User: What is the target, and where does the antibody sit on it?

Expert: It is D-alanine--poly(phosphoribitol) ligase subunit 2 from Fournierella. The site is a mostly helical surface with adjoining loops, mixing hydrophobic and charged side chains. All structures and binding outcomes here are computed, not measured.

User: Here is the target sequence: MNEAQFEQKVRCLLAEACGSSAALNEGADLLETGLLDSLALITLLAGLEDMGVEIQPTQVERDAFRTADSIAELCKTFARQAGVVV

And the starting antibody Fv: VH: QVQLQESGPGLVKPSETLSLTCTVSGGSIIHFSYIFGWIRQPPGKGLEWIGSILLMWFPDYNPSLKSRVTISVDTSKNQFSLKMNSMTAADTAVYYCAREELYRNKGSPYGPSLFIDYWGQGTLVTVSS VL: QSALTQPPSVSGAPGQRVAISCTGSSANSGAGILVHWYQQLPRTAPKLLIYGNSNRPSGVPDRFSGSQSGTSASLVITGLQPEDEADYFCQSSADGSDYLVFGTGTKVTVL

The predicted pose of the binder on its target:
């Protein structure tokens, strides 16, 4: 799939995992608001694994999960490495 | 086969801080698939979730205990720890460490849920002067 | 914060069927209840018995089964054995939360 299609799937997974479309609001801080808790995060990562994308915990920092945009960029980086996107 | 083992003092004086450590063998605590947590059980009573941590960055705590609880990870020893400040007699309990796993059923109306697939042996902590 | 209510005790003779209910509050209502079940033998740690309402992990005998209807889940033990005498707890995650909520617990007595 192309990167735009992949990013849309990531954003859908994120909203589902957080239980709210507010997770996609521009500039929303998912960590400070608590929208991305440990259940939401592990659920998001399970959805990415279903798509063939496995994020390596030693290659990321906490702040990569702060916003929908930072999560989308992180996921695209690992998707390119896994050959999931062209 | 994953095993969890609690360690720490069995006796704590009132107002002091409890410090417990859980050693994990047979699997890494640095894993996105598993959450590690603490549960307690007062003698003859039910189970109470204290808190859990994903990796070393995403702790979550029981709201009734949150002000005095800290959970942390030592990756070099494959251990995670509980600190609980201001102990009282009401905190006397068996303390368990636990590994939590995600349950999800695609297309289910229930959404995802966490369950405990491995429990430690438990350690009795008595709060007494 | 959801509550999970269980009967305090149930009893049966060897070979009989017993059922343990786990009922959520109205704050837990919606699509239905999703629970996990633990067995705690005397003086031991709990162990996983059933997850996701009805799934039996490897090593758990098939005389243990789970189901749900609405805001209530049930653990059924058929062919009750003396070694089934234990405390049984249901547990859920609260809706949209990573908090673990345990049921009040049920003591099963084998007569």
């Amino acid at each position: 799939m192309n990167e735009a299609q992949f990013e849309q799937k990531v954003r859908c997974l994120l909203a589902e995992a957080c239980g709210s479309s507010a997770a996609l609001n521009e500039g929303a801080d998912l960590l400070e608001t608590g929208l991305l808790d440990s259940l939401a995060l592990i659920t998001l990562l399970a959805g990415l694994e279903d798509m063939g994308v496995e994020i390596q915990p030693t290659q990321v920092e906490r702040d990569a999960f702060r916003t929908a945009d930072s999560i989308a960029e992180l996921c695209k980086t690992f998707a390119r490495q896994a050959g999931v996107v062209v | 086969q994953v095993q969890l083992q609690e360690s720490g003092p069995g006796l704590v004086k009132p107002s002091e801080t409890l410090s417990l450590t859980c050693t994990v063998s047979g699997g890494s605590i640095i894993h996105f698939s598993y959450i590690f947590g603490w549960i307690r059980q007062p003698p003859g009573k039910g189970l109470e979730w204290i808190g859990s941590i994903l990796l070393m960055w995403f702790p979550d705590y029981n709201p009734s205990l949150k002000s005095r609880v800290t959970i942390s990870v030592d990756t070099s020893k494959n251990q995670f720890s509980l600190k609980m400040n201001s102990m009282t007699a009401a905190d006397t309990a068996v303390y368990y460490c636990a590994r939590e796993e995600l349950y999800r059923n695609k297309g289910s109306p229930y959404g995802p849920s966490l369950f405990i697939d491995y429990w430690g042996q438990g350690t009795l902590v008595t709060v007494s002067s | 914060q959801s509550a999970l209510t269980q009967p305090p005790s149930v009893s049966g003779a060897p070979g009989q069927r017993v059922a343990i209910s786990c009922t959520g509050s109205s704050a837990n209502s919606g699509a239905g209840i999703l629970v996990h079940w633990y067995q705690q033998l005397p003086r031991t740690a709990p162990k996983l018995l059933i997850y996701g309402n009805s799934n039996r992990p490897s090593g758990v005998p098939d005389r243990f089964s789970g189901s749900q209807s609405g805001t209530s889940a049930s653990l059924v033990i058929t062919g009750l054995q003396p070694e089934d005498e234990a405390d049984y707890f249901c547990q859920s995650s609260a809706d949209g939360s990573d908090y673990l909520v345990f049921g009040t617990g049920t003591k099963v007595t084998v007569l």

Numbering runs sequentially along each chain, not by an antibody scheme. What does heavy-chain I30L do?

Expert: I30, in CDR-H1, rests against target P57. With leucine, predicted binding is essentially unchanged. The same contact persists, so either shape seems to serve. The starting design remains the incumbent, the best so far.

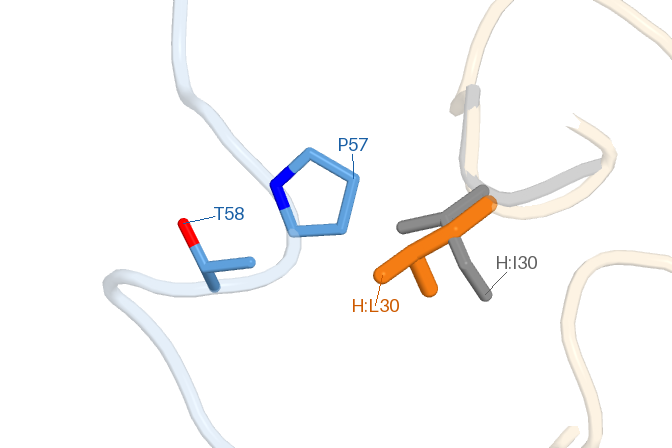
Heavy-chain I30L near target P57 and T58, with the old side chain gray, the new one orange and target residues blue. Only one of the repeated predictions is pictured each time, with dashes for its possible hydrogen bonds; only those that persist from model to model count as bonds in the text.

User: What about heavy-chain L54R?

Expert: L54, in CDR-H2, lies against target S38 and L41. Predicted binding is much weaker, and the mutation is dropped. Arginine touches target L41 and I42, while nearby binder residues lose their hold on target S38, I55 and V60. A long, charged side chain probably fits this hydrophobic patch poorly.

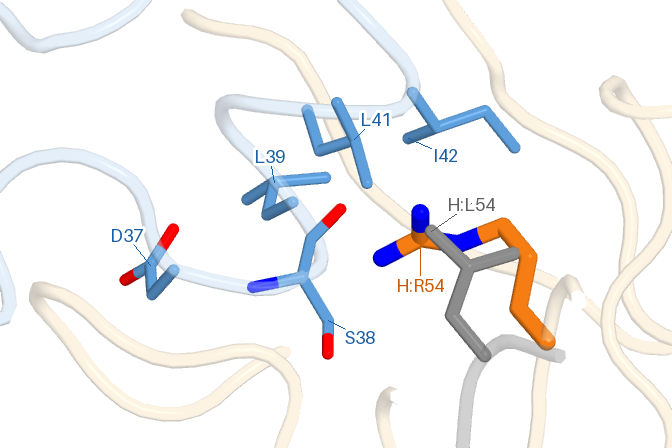
Heavy-chain L54R with target S38, L41 and I42.

User: And heavy-chain S33L, W57E and L102W together?

Expert: S33 grazes target I42, and L102 in CDR-H3 packs against it. W57 covers target V60, E61 and R62, its backbone hydrogen-bonding to R62. The set is predicted to weaken binding greatly and is discarded. The pose shifts: L33 meets target P57 and F65, E57 forms a salt bridge with target R62, and W102 spreads over target I42, L45, A46 and E49. Lost aromatic packing or added bulk could be responsible, but the mutations cannot be separated.

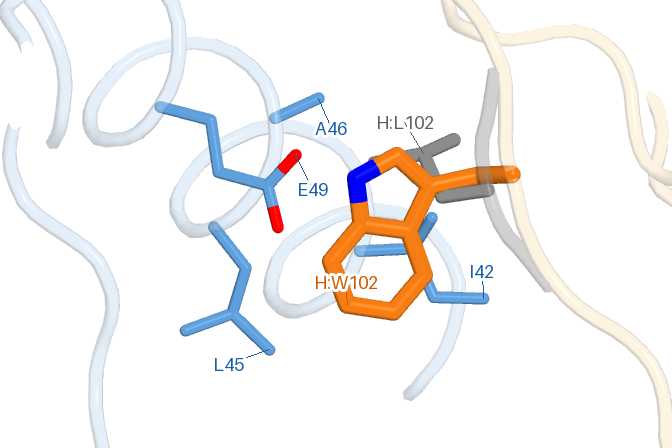
Heavy-chain L102W with target I42, L45, A46 and E49, the old binder overlaid on the new pose.

User: What happens with light-chain S93N?

Expert: S93, in CDR-L3, has no consistent contact with the target. Asparagine is predicted to strengthen binding, and this design becomes the incumbent. N93 only brushes target L39, too little to explain the gain; it may help shape the loop.

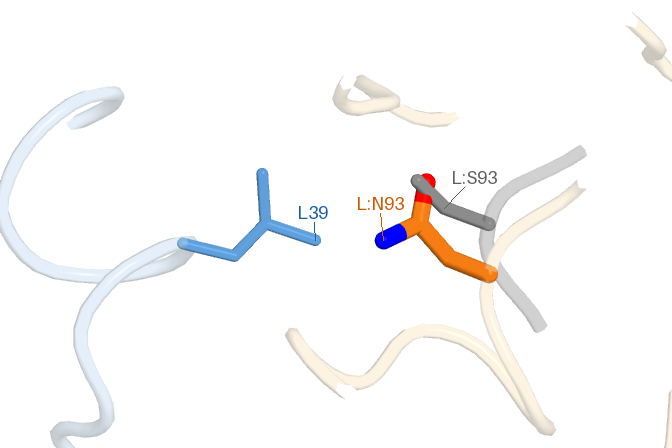
Light-chain S93N beside target L39.

User: How does heavy-chain I35F fare?

Expert: I35 sits against target S38 and I42. The mutation is expected to hurt considerably, so isoleucine stays. Phenylalanine touches the same residues, but heavy-chain W57 loses its hydrogen bond to target R62 and heavy-chain P112 leaves target T43. The larger ring may prop the surfaces apart.

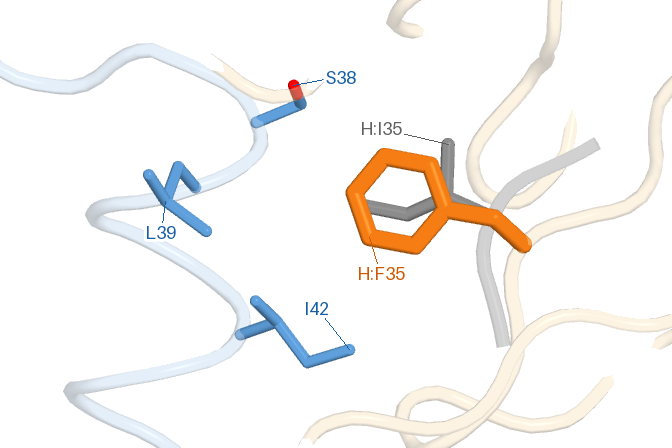
Heavy-chain I35F with target S38, L39 and I42.

User: What about light-chain N93W?

Expert: N93 has only that glancing contact with target L39. With tryptophan, predicted binding is weaker, and asparagine is retained. W93 finds no stable target contact. Since asparagine outperforms both serine and tryptophan, a medium-sized polar residue may suit the loop.

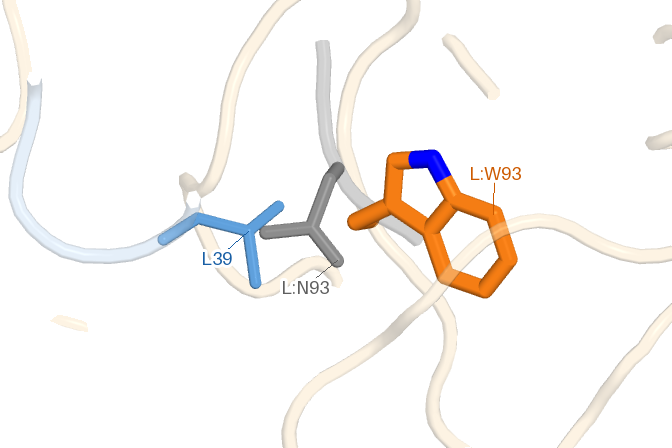
Light-chain N93W beside target L39.

User: And heavy-chain F32L, L54N and L55F?

Expert: F32 lies across target L45, I55 and P57; L54 touches target L41, and L55 touches target P57. Predicted binding holds about level, so the incumbent stands. L32 and F55 preserve their predecessors' contacts. N54 disengages, while heavy-chain M56 gains contacts with target V60, R62 and F65. Gains and losses may cancel.

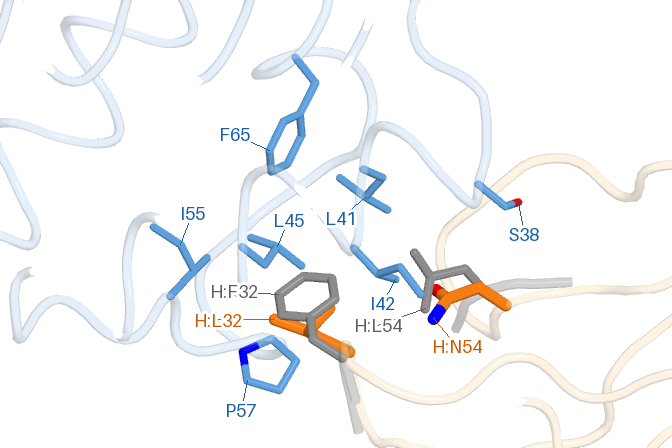
Heavy-chain F32L and L54N with target L41, L45, I55 and P57.

User: What does heavy-chain L114I do?

Expert: L114, in CDR-H3, packs against target L39. The swap is predicted to weaken binding and is not kept. Isoleucine still reaches L39, but heavy-chain F32 slides from target I55 and P57 toward E49 and E54. Branching nearer the backbone may alter how the antibody sits.

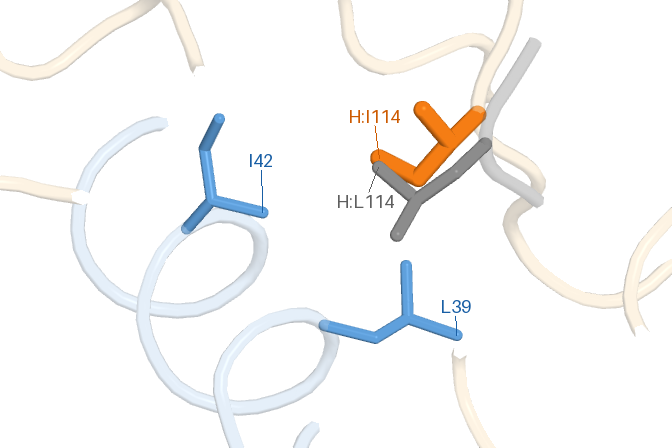
Heavy-chain L114I with target L39 and I42.

User: How about light-chain D98Q?

Expert: D98 touches target D37, S38 and L39, hydrogen-bonding to D37 and S38, though its negative charge lies close to that of D37. There is little change in predicted binding, and the incumbent stays. Glutamine keeps only packing on D37. Relief from repulsion plausibly offsets the lost hydrogen bonds.

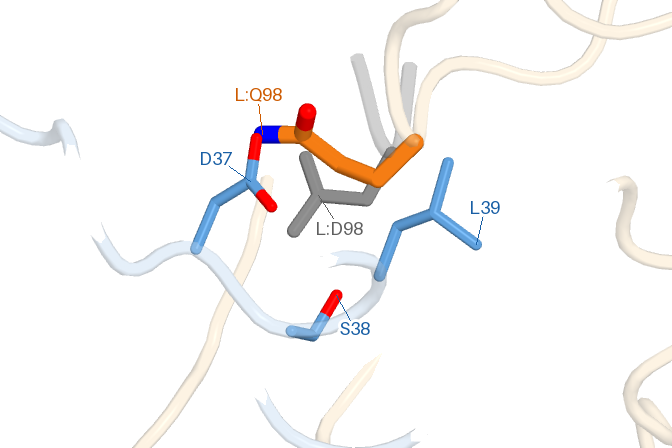
Light-chain D98Q with target D37, S38 and L39.

User: What about heavy-chain F32R?

Expert: F32 covers the hydrophobic target residues L45, I55 and P57. Predicted binding is stronger with arginine, making this the incumbent. R32 trades that packing for salt bridges to target E49 and E54, and heavy-chain L54 picks up target I42. Unlike arginine at heavy-chain position 54, this one finds acidic partners, which likely explains the benefit.

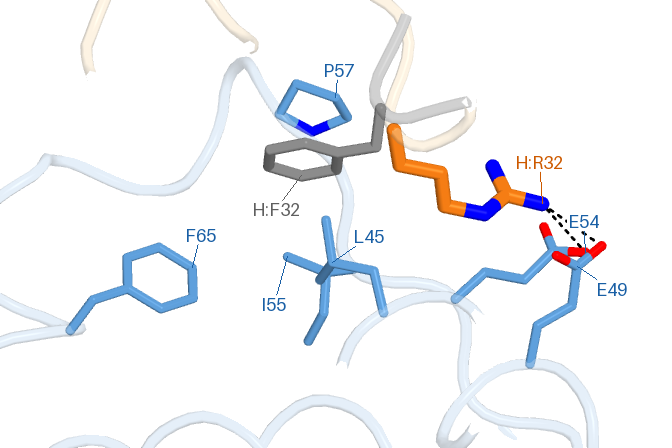
Heavy-chain F32R with target L45, E49, E54, I55 and P57.

User: And heavy-chain M56G?

Expert: In the incumbent, M56 makes no lasting target contact. Glycine is expected to help and is carried forward. It touches nothing on the target either, but heavy-chain F58 moves off target F65 onto L36, D37 and S38. Backbone hydrogen bonds to target R62 and S38 are lost. Glycine's flexibility may let CDR-H2 seat that ring better.

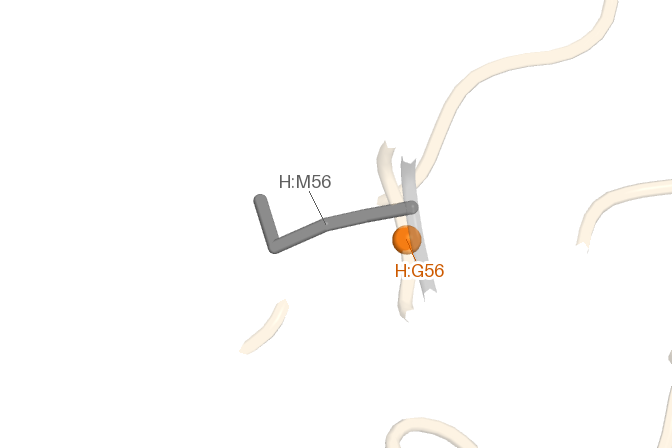
Heavy-chain M56G, with no target residue near enough to draw.

User: What do heavy-chain Y34L, L102F and L114I do together?

Expert: Y34 skims target I42, L102 packs against it, and L114 rests on target L39. The combination is expected to hurt and is set aside. The pose moves, placing L34 on target P57, I114 on target I42, and F102 across target I42, L45, A46 and E49. Heavy-chain F58 loses target L36 and D37, and heavy-chain E101 nears the like-charged target E49. L114I is unfavorable alone in the earlier prediction, so it may contribute here.

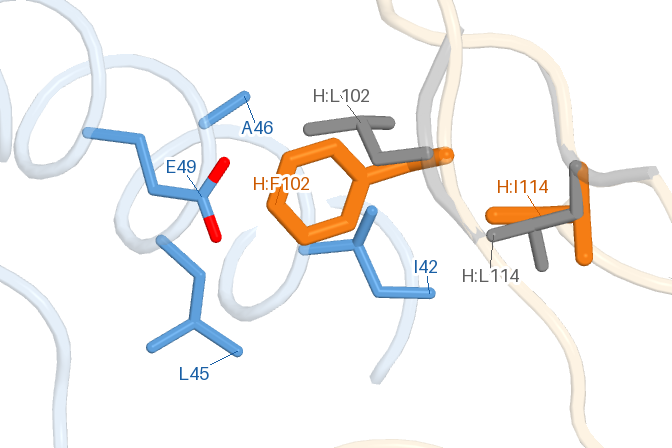
Heavy-chain L102F and L114I with target I42, L45, A46 and E49, the old binder overlaid on the new pose.

User: How about heavy-chain S33N, F58R and L114F?

Expert: S33 lightly touches target I42 and E49. F58 nestles among target L31, L36, D37, S38 and L41, and L114 meets target L39. Predicted binding is far weaker, leaving the incumbent in place. N33 grazes target E49, and F114 spans target S38, L39 and I42. R58 gives up the ring's packing and lies near the positive target R62. That is a likely cause, though no design isolates it.

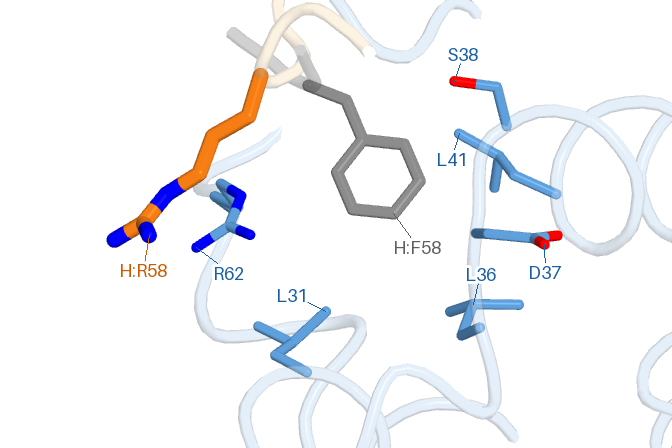
Heavy-chain F58R with target L31, L36, L41 and R62.

User: And heavy-chain R104K and S113G with light-chain S97R?

Expert: R104 packs on target A46, hydrogen-bonds to its backbone and forms a salt bridge with target D50. S113 just reaches target L39, and S97 brushes target D37 and L39. Predicted binding stays much the same, so none is adopted. All the replacements touch the target only faintly, and heavy-chain K106 also loses its bridge to target D50. The contacts do not explain why this costs so little.

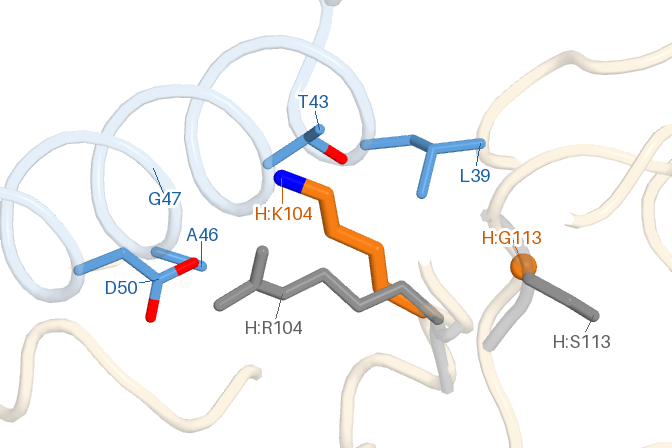
Heavy-chain R104K and S113G with target L39, T43, A46 and D50.

User: What about heavy-chain D60E and Y110G with light-chain D98A?

Expert: D60 hydrogen-bonds to target S38, and Y110 has no regular target contact. D98 also bonds to S38, packs on target D37 and L39, and sits near D37's like charge. Together the mutations are predicted to strengthen binding, and the design becomes the incumbent. E60 keeps a bond to the S38 backbone, G110 stays clear of the target, and A98 barely reaches it. Removing D98's charge might help, but E60 now approaches target D37 itself, and the earlier D98Q is neutral. No single mutation can be credited.

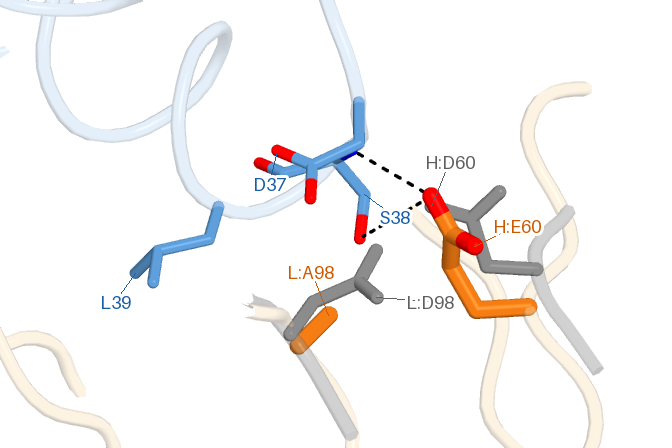
Light-chain D98A and heavy-chain D60E with target D37, S38 and L39.

User: Which design is best overall?

Expert: That last one, with a confidently modelled interface and much stronger predicted binding than the start. It carries heavy-chain F32R, M56G, D60E and Y110G, plus light-chain S93N and D98A.

Its sequences are: VH: QVQLQESGPGLVKPSETLSLTCTVSGGSIIHRSYIFGWIRQPPGKGLEWIGSILLGWFPEYNPSLKSRVTISVDTSKNQFSLKMNSMTAADTAVYYCAREELYRNKGSPGGPSLFIDYWGQGTLVTVSS VL: QSALTQPPSVSGAPGQRVAISCTGSSANSGAGILVHWYQQLPRTAPKLLIYGNSNRPSGVPDRFSGSQSGTSASLVITGLQPEDEADYFCQSNADGSAYLVFGTGTKVTVL

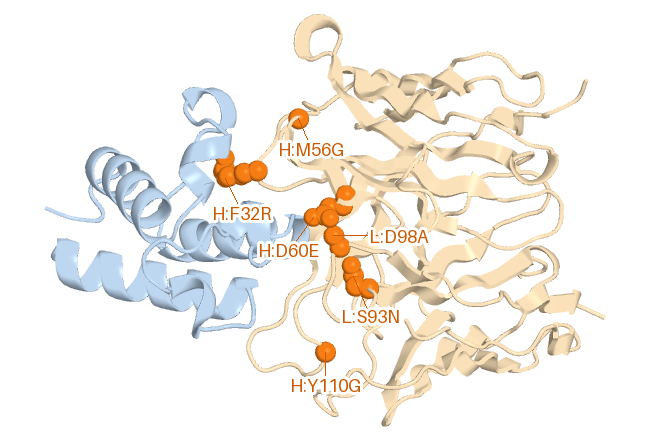
The whole final complex, target pale blue and binder pale orange, with side chains that differ from the start as orange spheres.

User: So what does this target want from a binder?

Expert: The predictions favor close hydrophobic packing, flanked by positive charge where the target is acidic. On the heavy chain, I35, L54, L102 and L114 cover target L39, L41 and I42, while L55 meets target P57. Aromatic W57 lies against target L41, R62 and F65, and F58 against target L31, L36 and L41.

Heavy-chain R32 pairs with target E49 and E54. Heavy-chain R104 and K106 pair with target D50, though those bridges appear less critical. Heavy-chain E60 hydrogen-bonds to the backbone of target S38. Glycine at heavy-chain 56 and asparagine at light-chain 93 are favored, probably for loop shape.

The predictions argue against arginine at heavy-chain 54, phenylalanine at 35, isoleucine at 114 and tryptophan at light-chain 93. Charges at heavy-chain 57 or 58 and aromatics at 102 also look risky, though that evidence comes only from combined mutations.